# Fitting an antibody to the B5 domain of phenylalanine–tRNA ligase

The target is the B5 domain of the phenylalanine–tRNA ligase beta subunit from Staphylococcus haemolyticus.

Target sequence: SFVTPIDITAEKVNKTIGFNLSNDEIQSIFRQLGFETTLKGETLTVNVPSRRKDITIKEDLIEEVARIYGYDEIPS

Starting antibody Fv: VH: QVQLVQSGAEVKKPGSSVKVSCKASGGTFSTDAISWVRQAPGQGLEYLGYITFIIIKARYNQKFKGRVTITADKSTSTAYMELSSLRSEDTAVYYCARESLAYYSDDALDYWGQGTMVTVSS VL: DVVMTQSPLSLPVTLGQPASISCRSSQSVVYRHGITLLYWFQQRPGQSPRRLIYKASNRDSGVPDRFSGSGSGTDFTLKISRVEAEDVGVYYCMQSLLGRETFGQGTKLEIK

Predicted complex (target, then binder):
Amino acid sequence: SFVTPIDITAEKVNKTIGFNLSNDEIQSIFRQLGFETTLKGETLTVNVPSRRKDITIKEDLIEEVARIYGYDEIPS
Amino acid sequence: QVQLVQSGAEVKKPGSSVKVSCKASGGTFSTDAISWVRQAPGQGLEYLGYITFIIIKARYNQKFKGRVTITADKSTSTAYMELSSLRSEDTAVYYCARESLAYYSDDALDYWGQGTMVTVSS
Amino acid sequence: DVVMTQSPLSLPVTLGQPASISCRSSQSVVYRHGITLLYWFQQRPGQSPRRLIYKASNRDSGVPDRFSGSGSGTDFTLKISRVEAEDVGVYYCMQSLLGRETFGQGTKLEIK
Repeated sequence: SFVTPIDITAEKVNKTIGFNLSNDEIQSIFRQLGFETTLKGETLTVNVPSRRKDITIKEDLIEEVARIYGYDEIPS
Repeated sequence: QVQLVQSGAEVKKPGSSVKVSCKASGGTFSTDAISWVRQAPGQGLEYLGYITFIIIKARYNQKFKGRVTITADKSTSTAYMELSSLRSEDTAVYYCARESLAYYSDDALDYWGQGTMVTVSS
Repeated sequence: DVVMTQSPLSLPVTLGQPASISCRSSQSVVYRHGITLLYWFQQRPGQSPRRLIYKASNRDSGVPDRFSGSGSGTDFTLKISRVEAEDVGVYYCMQSLLGRETFGQGTKLEIK
């Protein structure tokens, strides 16, 4: 009752941020953040705790993956 | 409380390499990133790159890409920074610093190591 | 790249008087949902940097209330309401947008 479920696919994540992550890798990122995550077919349901008020839509989850996995370069 | 303890000072010759360690303790680090920052004598802070413990994946400041290698050992909560082809202008104090990736208030560089002086001289 | 520009670079201050340090970013450092990824650090002589302010205006635990941060978008200010001898050091602003941290040049605060 203290979570917000958000659905997402690995295809959408990878297409949006240019990565090639597996479902297992994406689930691992979210689970290590403390988000319960289940996979049914191609759809990941990510249960976002209320402490993460910055995550309300799938685009927010995609940004979290980008932040955690990292960008390829850091400009000087 | 979180602590970052770095390896000791190094004196190196030009053309060689140095590897500095940064051991994290006093907390949970599976969702942390360790950033590396250097400071030449009398100069400001310069960001080198970071590594996350979630994926063990390093990212680099493009200025240093090709010379810096950042690695980590998740089992010991230790990050490493190796700088190769050393030059005199690489003389600096090298710091590690933590970022928590788990929380909304995400605390970029909230804890810093004590610094490691690297002196490059012939 | 987000360029962080501090002003002044040298700040002599009389004990007990206020001090103000400006930081300007070359582009907005506001992240999703209005979160401002702007940070202030203090480096006392011979010491590692210490974070003072996170997300523009939030004081870290143990930081005296005479320190305050403010600003929005691209213009930020660190204020010290009454400077004490222990405040001597170099102050840096930093942005953390998209994991691409960049620092200002530093402001050296001295007691005159």

Nothing here is measured in a lab: every structure and outcome is a computational prediction.

## The heavy- and light-chain loops

The first variant is H:Thr52Asn + L:His33Lys + L:Leu98Gly + L:Gly99Phe (H: and L: mark the antibody's heavy and light chains, target residues have no prefix, and each chain is numbered sequentially). The starting design has no reliable docking position, so its contacts are unknown. The change is predicted to be affinity-neutral, and docking stays uncertain. The start remains the baseline, the best design so far and the one each variant is built on.

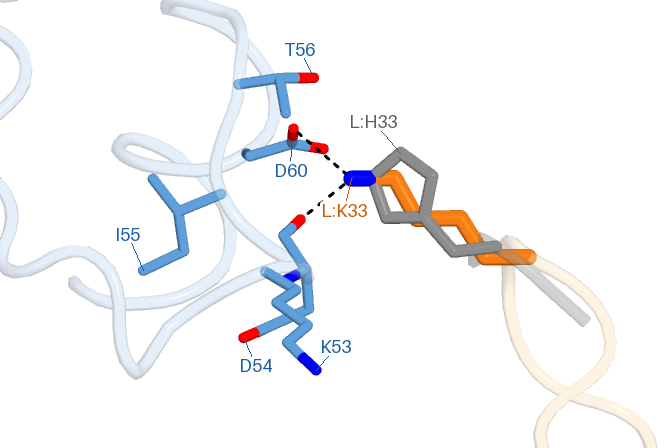
L:His33Lys with target Asp54, Thr56 and Asp60, showing the old side chain in gray, the new one in orange and target residues in blue. These views use one predicted model apiece and draw its polar contacts as dashes; the text follows the consensus of the predictions, so the two can differ.

H:Ile54Leu + H:Glu99Ser alters the binding loops CDR-H2 and CDR-H3, again at residues with no known partners. It leaves the predicted interaction as poor as before. Reshaping one hydrophobic side chain and removing a charge does not settle the antibody into place.

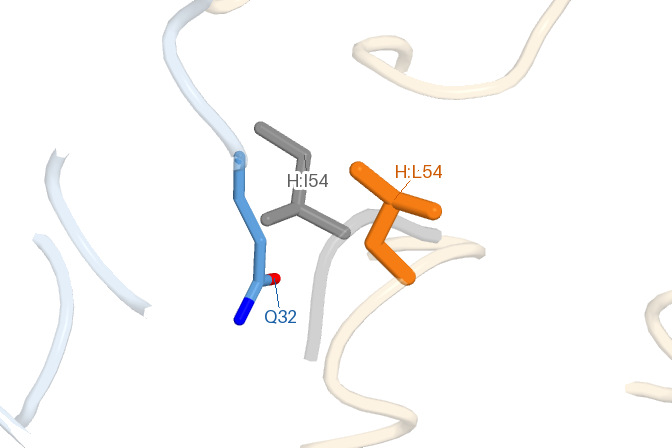
H:Ile54Leu with target Gln32, the old binder overlaid on the new pose.

H:Arg59Leu + L:Arg32Ile trades two arginines, neither with assignable contacts, for hydrophobic residues. Predicted binding resembles the baseline's poor showing, and no dependable complex emerges.

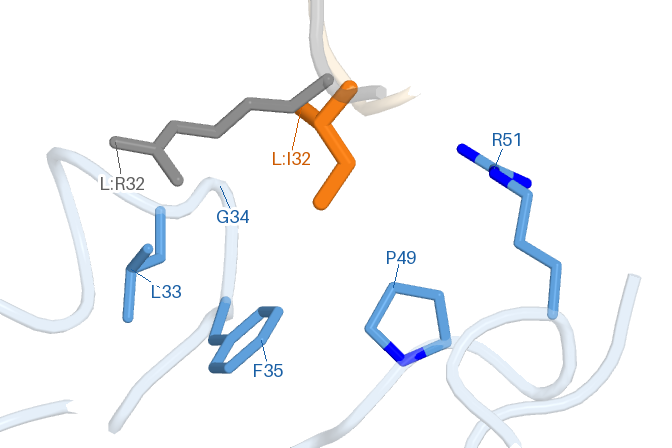
L:Arg32Ile with target Leu33, Phe35 and Arg51, the old binder overlaid on the new pose.

H:Lys57Phe + H:Arg59Trp + H:Tyr104Trp + H:Asp106Trp puts large aromatics at four positions whose partners are likewise unknown. The computed effect is affinity-neutral. Extra ring surface yields no convincing binding mode, and the start stays the baseline.

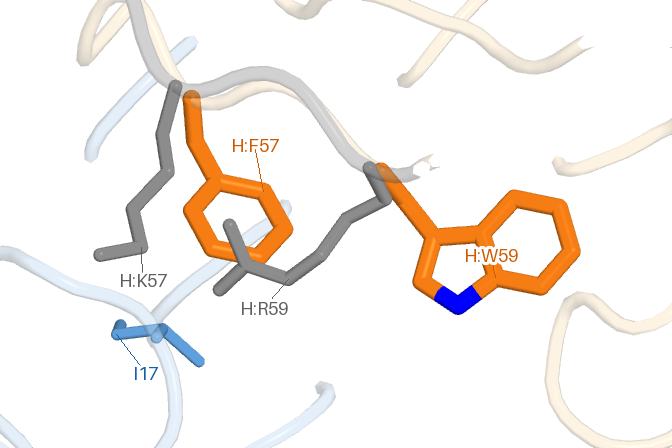
H:Arg59Trp and H:Lys57Phe with target Ile17, the old binder overlaid on the new pose.

## CDR-H3 and its neighbors

H:Ala102Tyr replaces a small CDR-H3 residue with no established contact. This single substitution strengthens the predicted interaction and becomes the baseline. The antibody now docks in a defined way, with H:Tyr102 lying against Arg51 and hydrogen-bonding to it through its own backbone. The ring probably gives the long arginine side chain a broad resting surface that alanine cannot offer.

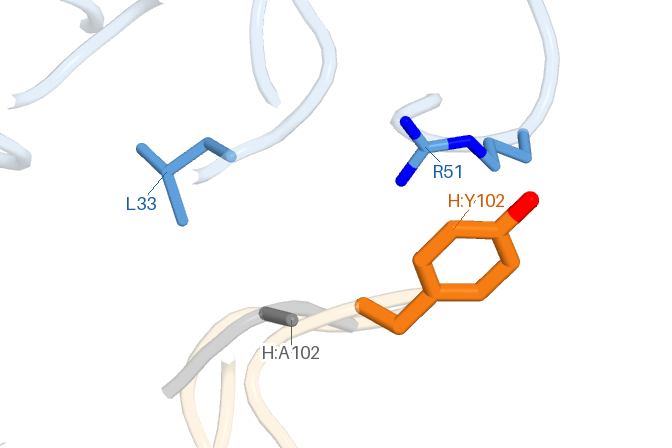
H:Ala102Tyr with target Leu33 and Arg51.

Next comes H:Thr52Ser + H:Lys57Arg + H:Tyr104Pro + L:Asp60Ala. In the baseline, H:Thr52 grazes Ile68, H:Lys57 rests on Tyr69, H:Tyr104 brushes Arg52 and Asp54, and L:Asp60 has no lasting contact. Predicted binding trails the baseline's, and the defined docking is lost. The modest old contacts do not explain why.

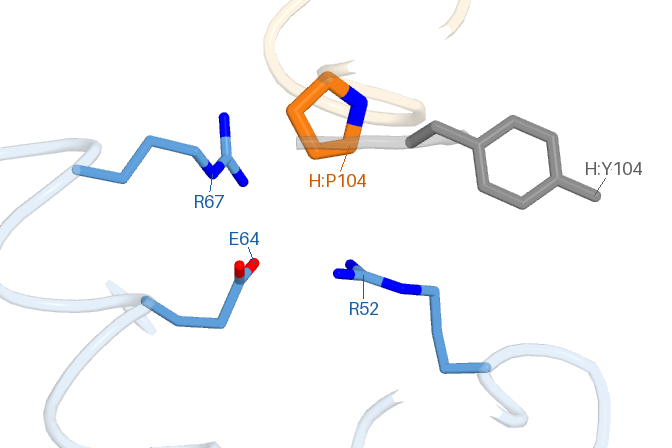
H:Tyr104Pro with target Arg52, Glu64 and Arg67, the old binder overlaid on the new pose.

H:Lys57Arg + H:Ala58Ser + H:Ser105Glu changes the lysine on Tyr69 and two residues without regular partners. In the modelled complex this is roughly affinity-neutral, so it is not kept. H:Arg57 adds hydrogen bonds to Tyr69, and the antibody shifts, gaining others to Gln32. Meanwhile H:Ile54 leaves Ile29 and Ile68, so the polar gains may be offset by lost hydrophobic packing.

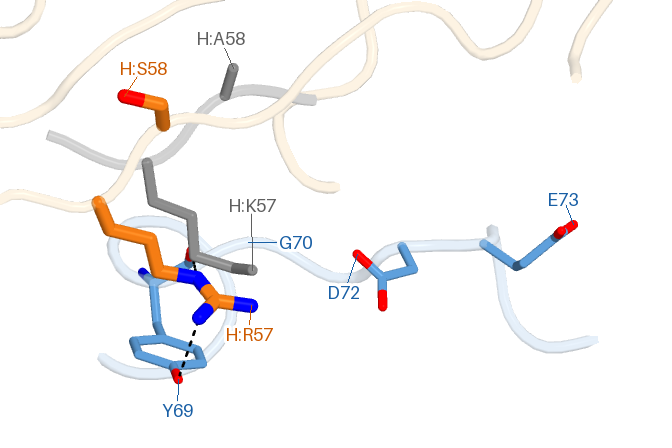
H:Lys57Arg and H:Ala58Ser with target Tyr69, Gly70, Asp72 and Glu73.

H:Ile54Met + H:Tyr102Glu + H:Tyr104Asp + L:His33Tyr spans the interface. H:Ile54 sits among Ile29, Gln32, Leu33 and Ile68, H:Tyr102 holds Arg51, H:Tyr104 skims Arg52 and Asp54, and L:His33 hydrogen-bonds to Asp60 and the Asp54 backbone. The combination weakens the predicted interaction and leaves no trustworthy docking. Disturbing several footholds together is the likely cause, and adding acids near the target's arginines does not compensate.

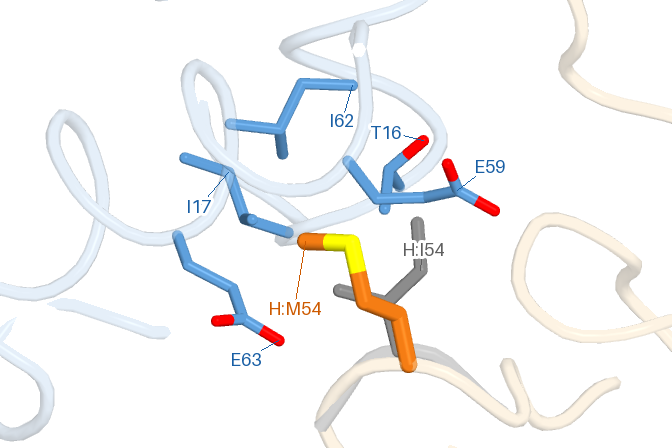
H:Ile54Met with target Thr16, Ile17 and Ile62, the old binder overlaid on the new pose.

## Around target Tyr69 and Arg52

In H:Phe53Leu + H:Ile55Val + H:Lys57Arg + H:Tyr104Pro, the outgoing phenylalanine only brushes Gln32, while the isoleucine covers Ile29, Ile68 and Tyr69. The lysine leans on Tyr69, and the tyrosine grazes Arg52 and Asp54. Predicted binding far surpasses the baseline's, and all four substitutions carry forward.

The antibody shifts. H:Leu53 has no stable contact, and H:Val55 keeps the isoleucine's partners with less bulk. H:Arg57 hydrogen-bonds to the Tyr69 backbone and forms a salt bridge with Asp72, H:Pro104 settles against Arg52 and Arg67, and the unchanged H:Arg59 reaches the backbone of Gly70 and Tyr71. Smaller side chains may let the loops seat better, though no single substitution can take the credit.

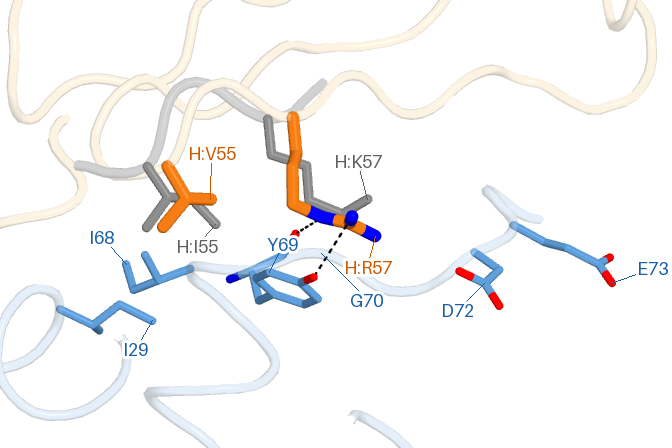
H:Ile55Val and H:Lys57Arg with target Ile29, Ile68, Tyr69 and Asp72.

H:Pro104Trp changes only the proline against Arg52 and Arg67. The substitution is predicted to be affinity-reducing, so proline stays. Tryptophan lies on Asp54 instead, while H:Arg59 loses Gly70 and H:Tyr102 loses Gly34. The bulky ring seems to disturb the wider fit, despite a new salt bridge from H:Glu99 to Arg67.

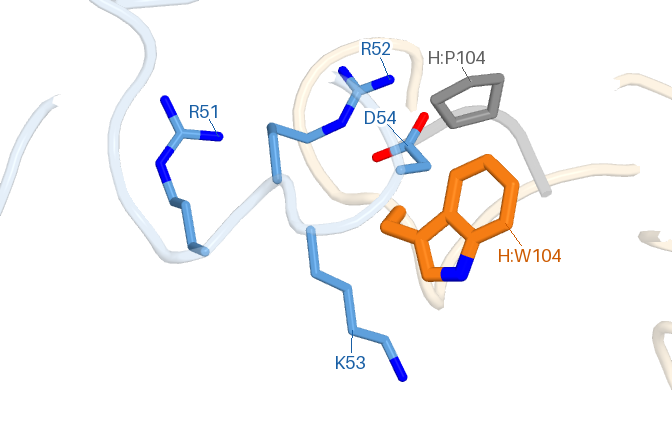
H:Pro104Trp with target Arg52 and Asp54, the old binder overlaid on the new pose.

H:Arg57Lys + H:Pro104Tyr + L:His33Lys replaces the arginine on Tyr69 and Asp72, the same proline, and a histidine touching Asp54 and Thr56. It weakens the modelled interaction. Both lysines form salt bridges, H:Lys57 with Asp72 and L:Lys33 with Asp60, but H:Ile54 loses Leu33 and H:Val55 loses Ile68. H:Tyr104 lands on Asp54 as tryptophan does, again suggesting that a large ring fits poorly here.

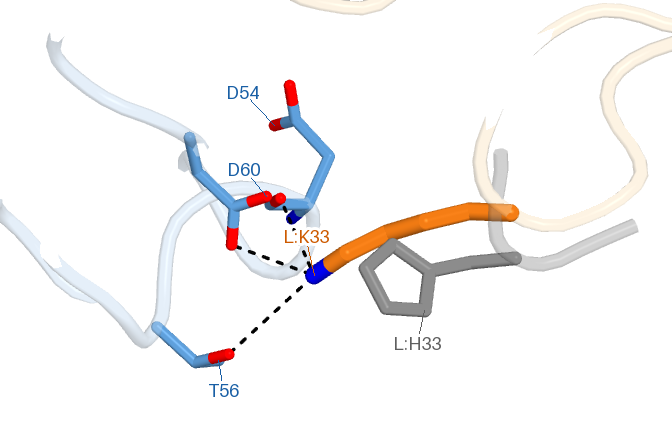
L:His33Lys with target Asp54, Thr56 and Asp60, the old binder overlaid on the new pose.

H:Thr52Ser + L:Asp60Ala trims a threonine that hydrogen-bonds to the Ile68 backbone and an aspartate with no persistent contact. Computed binding exceeds the baseline's, and the pair is kept. Serine preserves the hydrogen bond, while H:Tyr102 gains Gln32 and L:Leu98 gains Tyr71 and Pro75, perhaps through a small adjustment in fit.

This new baseline differs from the earlier, rejected variant containing the same pair only by H:Phe53Leu + H:Ile55Val. Together, those two CDR-H2 substitutions separate an uncertain complex from a well-defined one.

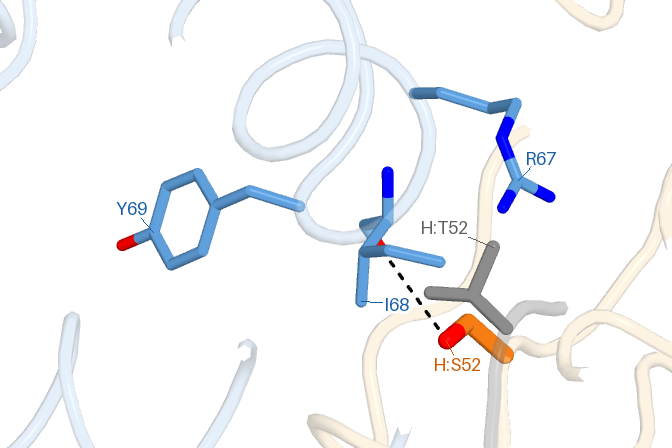
H:Thr52Ser with target Arg67, Ile68 and Tyr69.

## Target Arg51 and the Ile29–Ile68 patch

H:Ser52Thr + H:Tyr102Arg + H:Pro104Gly + L:Leu98Gln replaces a tyrosine that now spans Gln32, Leu33, Gly34 and Arg51. The serine bonds to Ile68, the proline touches Arg52, and the leucine covers Tyr71, Ile74 and Pro75. The predicted effect is strongly affinity-reducing. H:Arg102 brings positive charge close to Arg51, H:Gly104 scarcely reaches the target, and L:Gln98 retains only Tyr71, though H:Thr52 keeps its bond. Repulsion and lost packing probably both contribute.

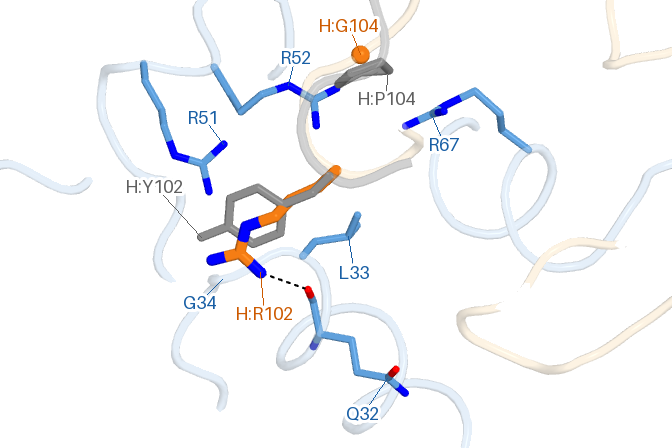
H:Tyr102Arg and H:Pro104Gly with target Gln32, Leu33, Arg51, Arg52 and Arg67.

H:Ile34Thr + H:Val55Ile + H:Arg57Lys + H:Tyr102Leu changes that tyrosine again, along with a noncontacting isoleucine, the valine on Ile29, Ile68 and Tyr69, and the arginine bonded to Tyr69. It greatly weakens the predicted interaction. H:Leu102 keeps a backbone bond to Arg51 but packs only against Leu33. H:Lys57 leaves Tyr69 for Glu73, while H:Ile55 retains the valine's partners. Leucine may lack the breadth and hydroxyl that suit this site, although the other substitutions could share the blame.

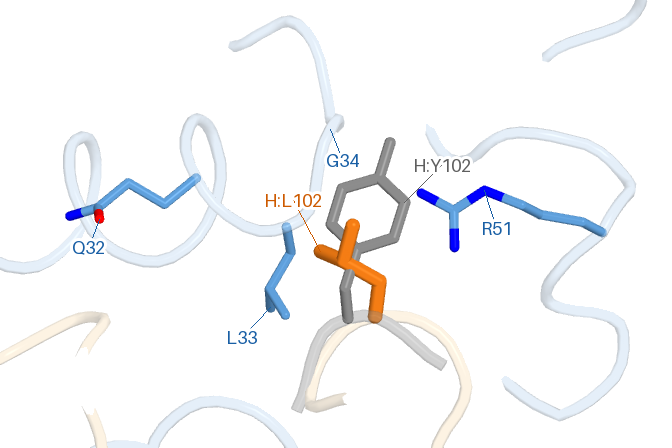
H:Tyr102Leu with target Gln32, Leu33, Gly34 and Arg51.

H:Ile54Ser + H:Val55Lys + L:Arg32His + L:Leu98Tyr alters both residues covering Ile29 and Ile68, plus the leucine on Tyr71. The outgoing L:Arg32 forms salt bridges with Asp54, Asp60, Glu63 and Glu64. Expected binding falls far behind the baseline's, and the antibody can no longer be placed reliably. Polar side chains likely suit the hydrophobic patch poorly, and a mostly neutral histidine is a weak stand-in for arginine among acids.

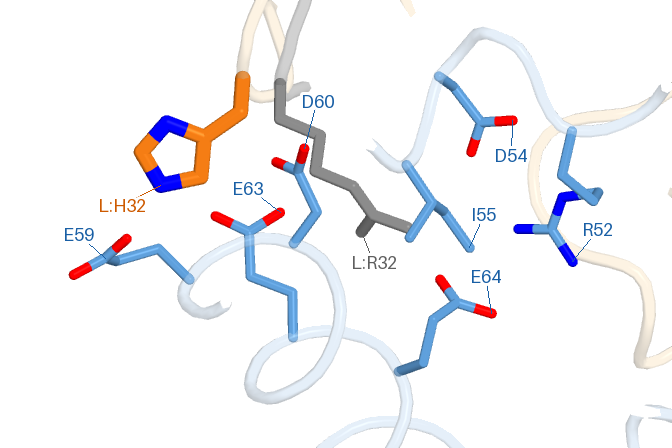
L:Arg32His with target Asp54, Asp60, Glu63 and Glu64.

H:Val55Asp + H:Leu101Tyr + L:Ile35Val revisits the valine on that patch. H:Leu101 rests on Ile68 and bonds through its backbone to Arg67, whereas L:Ile35 has no consistent partner. The change is computed to be sharply affinity-reducing. The antibody docks differently, with H:Asp55 and H:Tyr101 both engaging Arg51. Burying a charge on a hydrophobic surface is costly, which may explain the move.

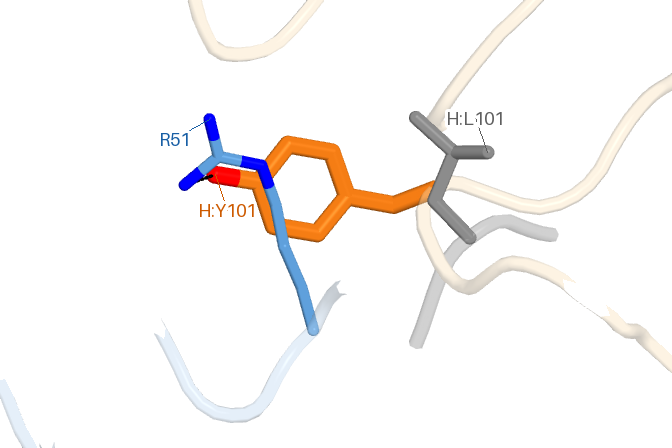
H:Leu101Tyr with target Arg51, the old binder overlaid on the new pose.

## The loop margins and CDR-H2

H:Ala108Gly + L:Val30Leu + L:Glu101Pro changes three loop residues with no sustained target contact. It slightly strengthens the predicted interaction and becomes the baseline. The new residues also stay clear of the target. Elsewhere, H:Arg59 gains packing against Asp72, while L:Leu98 loses Pro75 and L:Arg100 loses Ile74. These contacts do not explain the small gain.

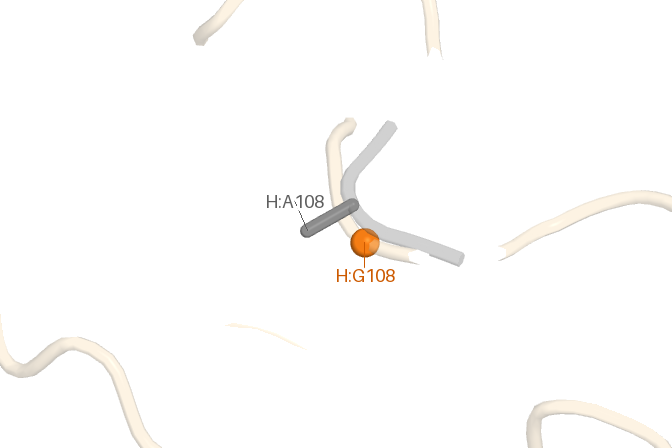
H:Ala108Gly, with no target residue near enough to draw.

H:Val55Ile + L:Gly99Phe enlarges the valine on Ile29, Ile68 and Tyr69, and a glycine with no regular partner. Predicted binding trails the baseline's by a wide margin. Isoleucine touches the same residues and phenylalanine only grazes Asp72, but H:Arg57 exchanges its bond to the Tyr69 backbone for one to the side chain, and L:Arg32 loses its salt bridge with Asp60. Added bulk or lost glycine flexibility may unseat the loops, but the two effects cannot be separated.

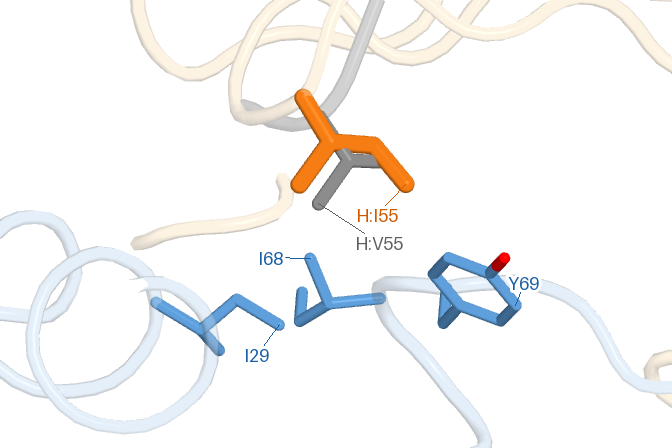
H:Val55Ile with target Ile29, Ile68 and Tyr69.

## The whole interface

The best design carries H:Thr52Ser + H:Phe53Leu + H:Ile55Val + H:Lys57Arg + H:Ala102Tyr + H:Tyr104Pro + H:Ala108Gly + L:Val30Leu + L:Asp60Ala + L:Glu101Pro. Its interface is confidently modelled, and its predicted binding is far better than the start's.

Its sequence: VH: QVQLVQSGAEVKKPGSSVKVSCKASGGTFSTDAISWVRQAPGQGLEYLGYISLIVIRARYNQKFKGRVTITADKSTSTAYMELSSLRSEDTAVYYCARESLYYPSDDGLDYWGQGTMVTVSS VL: DVVMTQSPLSLPVTLGQPASISCRSSQSVLYRHGITLLYWFQQRPGQSPRRLIYKASNRASGVPDRFSGSGSGTDFTLKISRVEAEDVGVYYCMQSLLGRPTFGQGTKLEIK

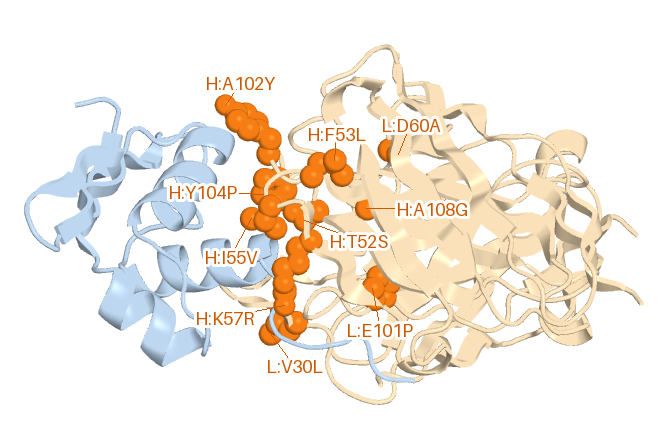
The final complex, with the target pale blue, the binder pale orange and side chains that differ from the start as orange spheres.

The predictions favor compact hydrophobic side chains on the target's helices: H:Ile54 and H:Val55 over Ile29 and Ile68, with H:Leu101 alongside. In CDR-H3 they favor tyrosine at H:102, spanning Gln32 to Gly34 and Arg51, and proline at H:104, against Arg52 and Arg67. Only these two choices are supported by single-substitution comparisons.

Around this core, the favored design uses H:Ser52 and H:Arg57 to hydrogen-bond to the backbone of Ile68 and Tyr69, and L:Leu98 to cover Tyr71. Basic or hydrogen-bonding side chains meet the target's acids, with L:Arg32 and L:His33 at Asp60, and H:Arg59 and L:Arg100 at Asp72.

The predictions disfavor large aromatics at H:104. On the weaker evidence of combined substitutions, they also disfavor charge at H:102, polar or charged residues on the hydrophobic patch, and extra bulk at H:55. A new salt bridge is no guarantee of progress: several variants gain one while losing packing, and are predicted to bind worse.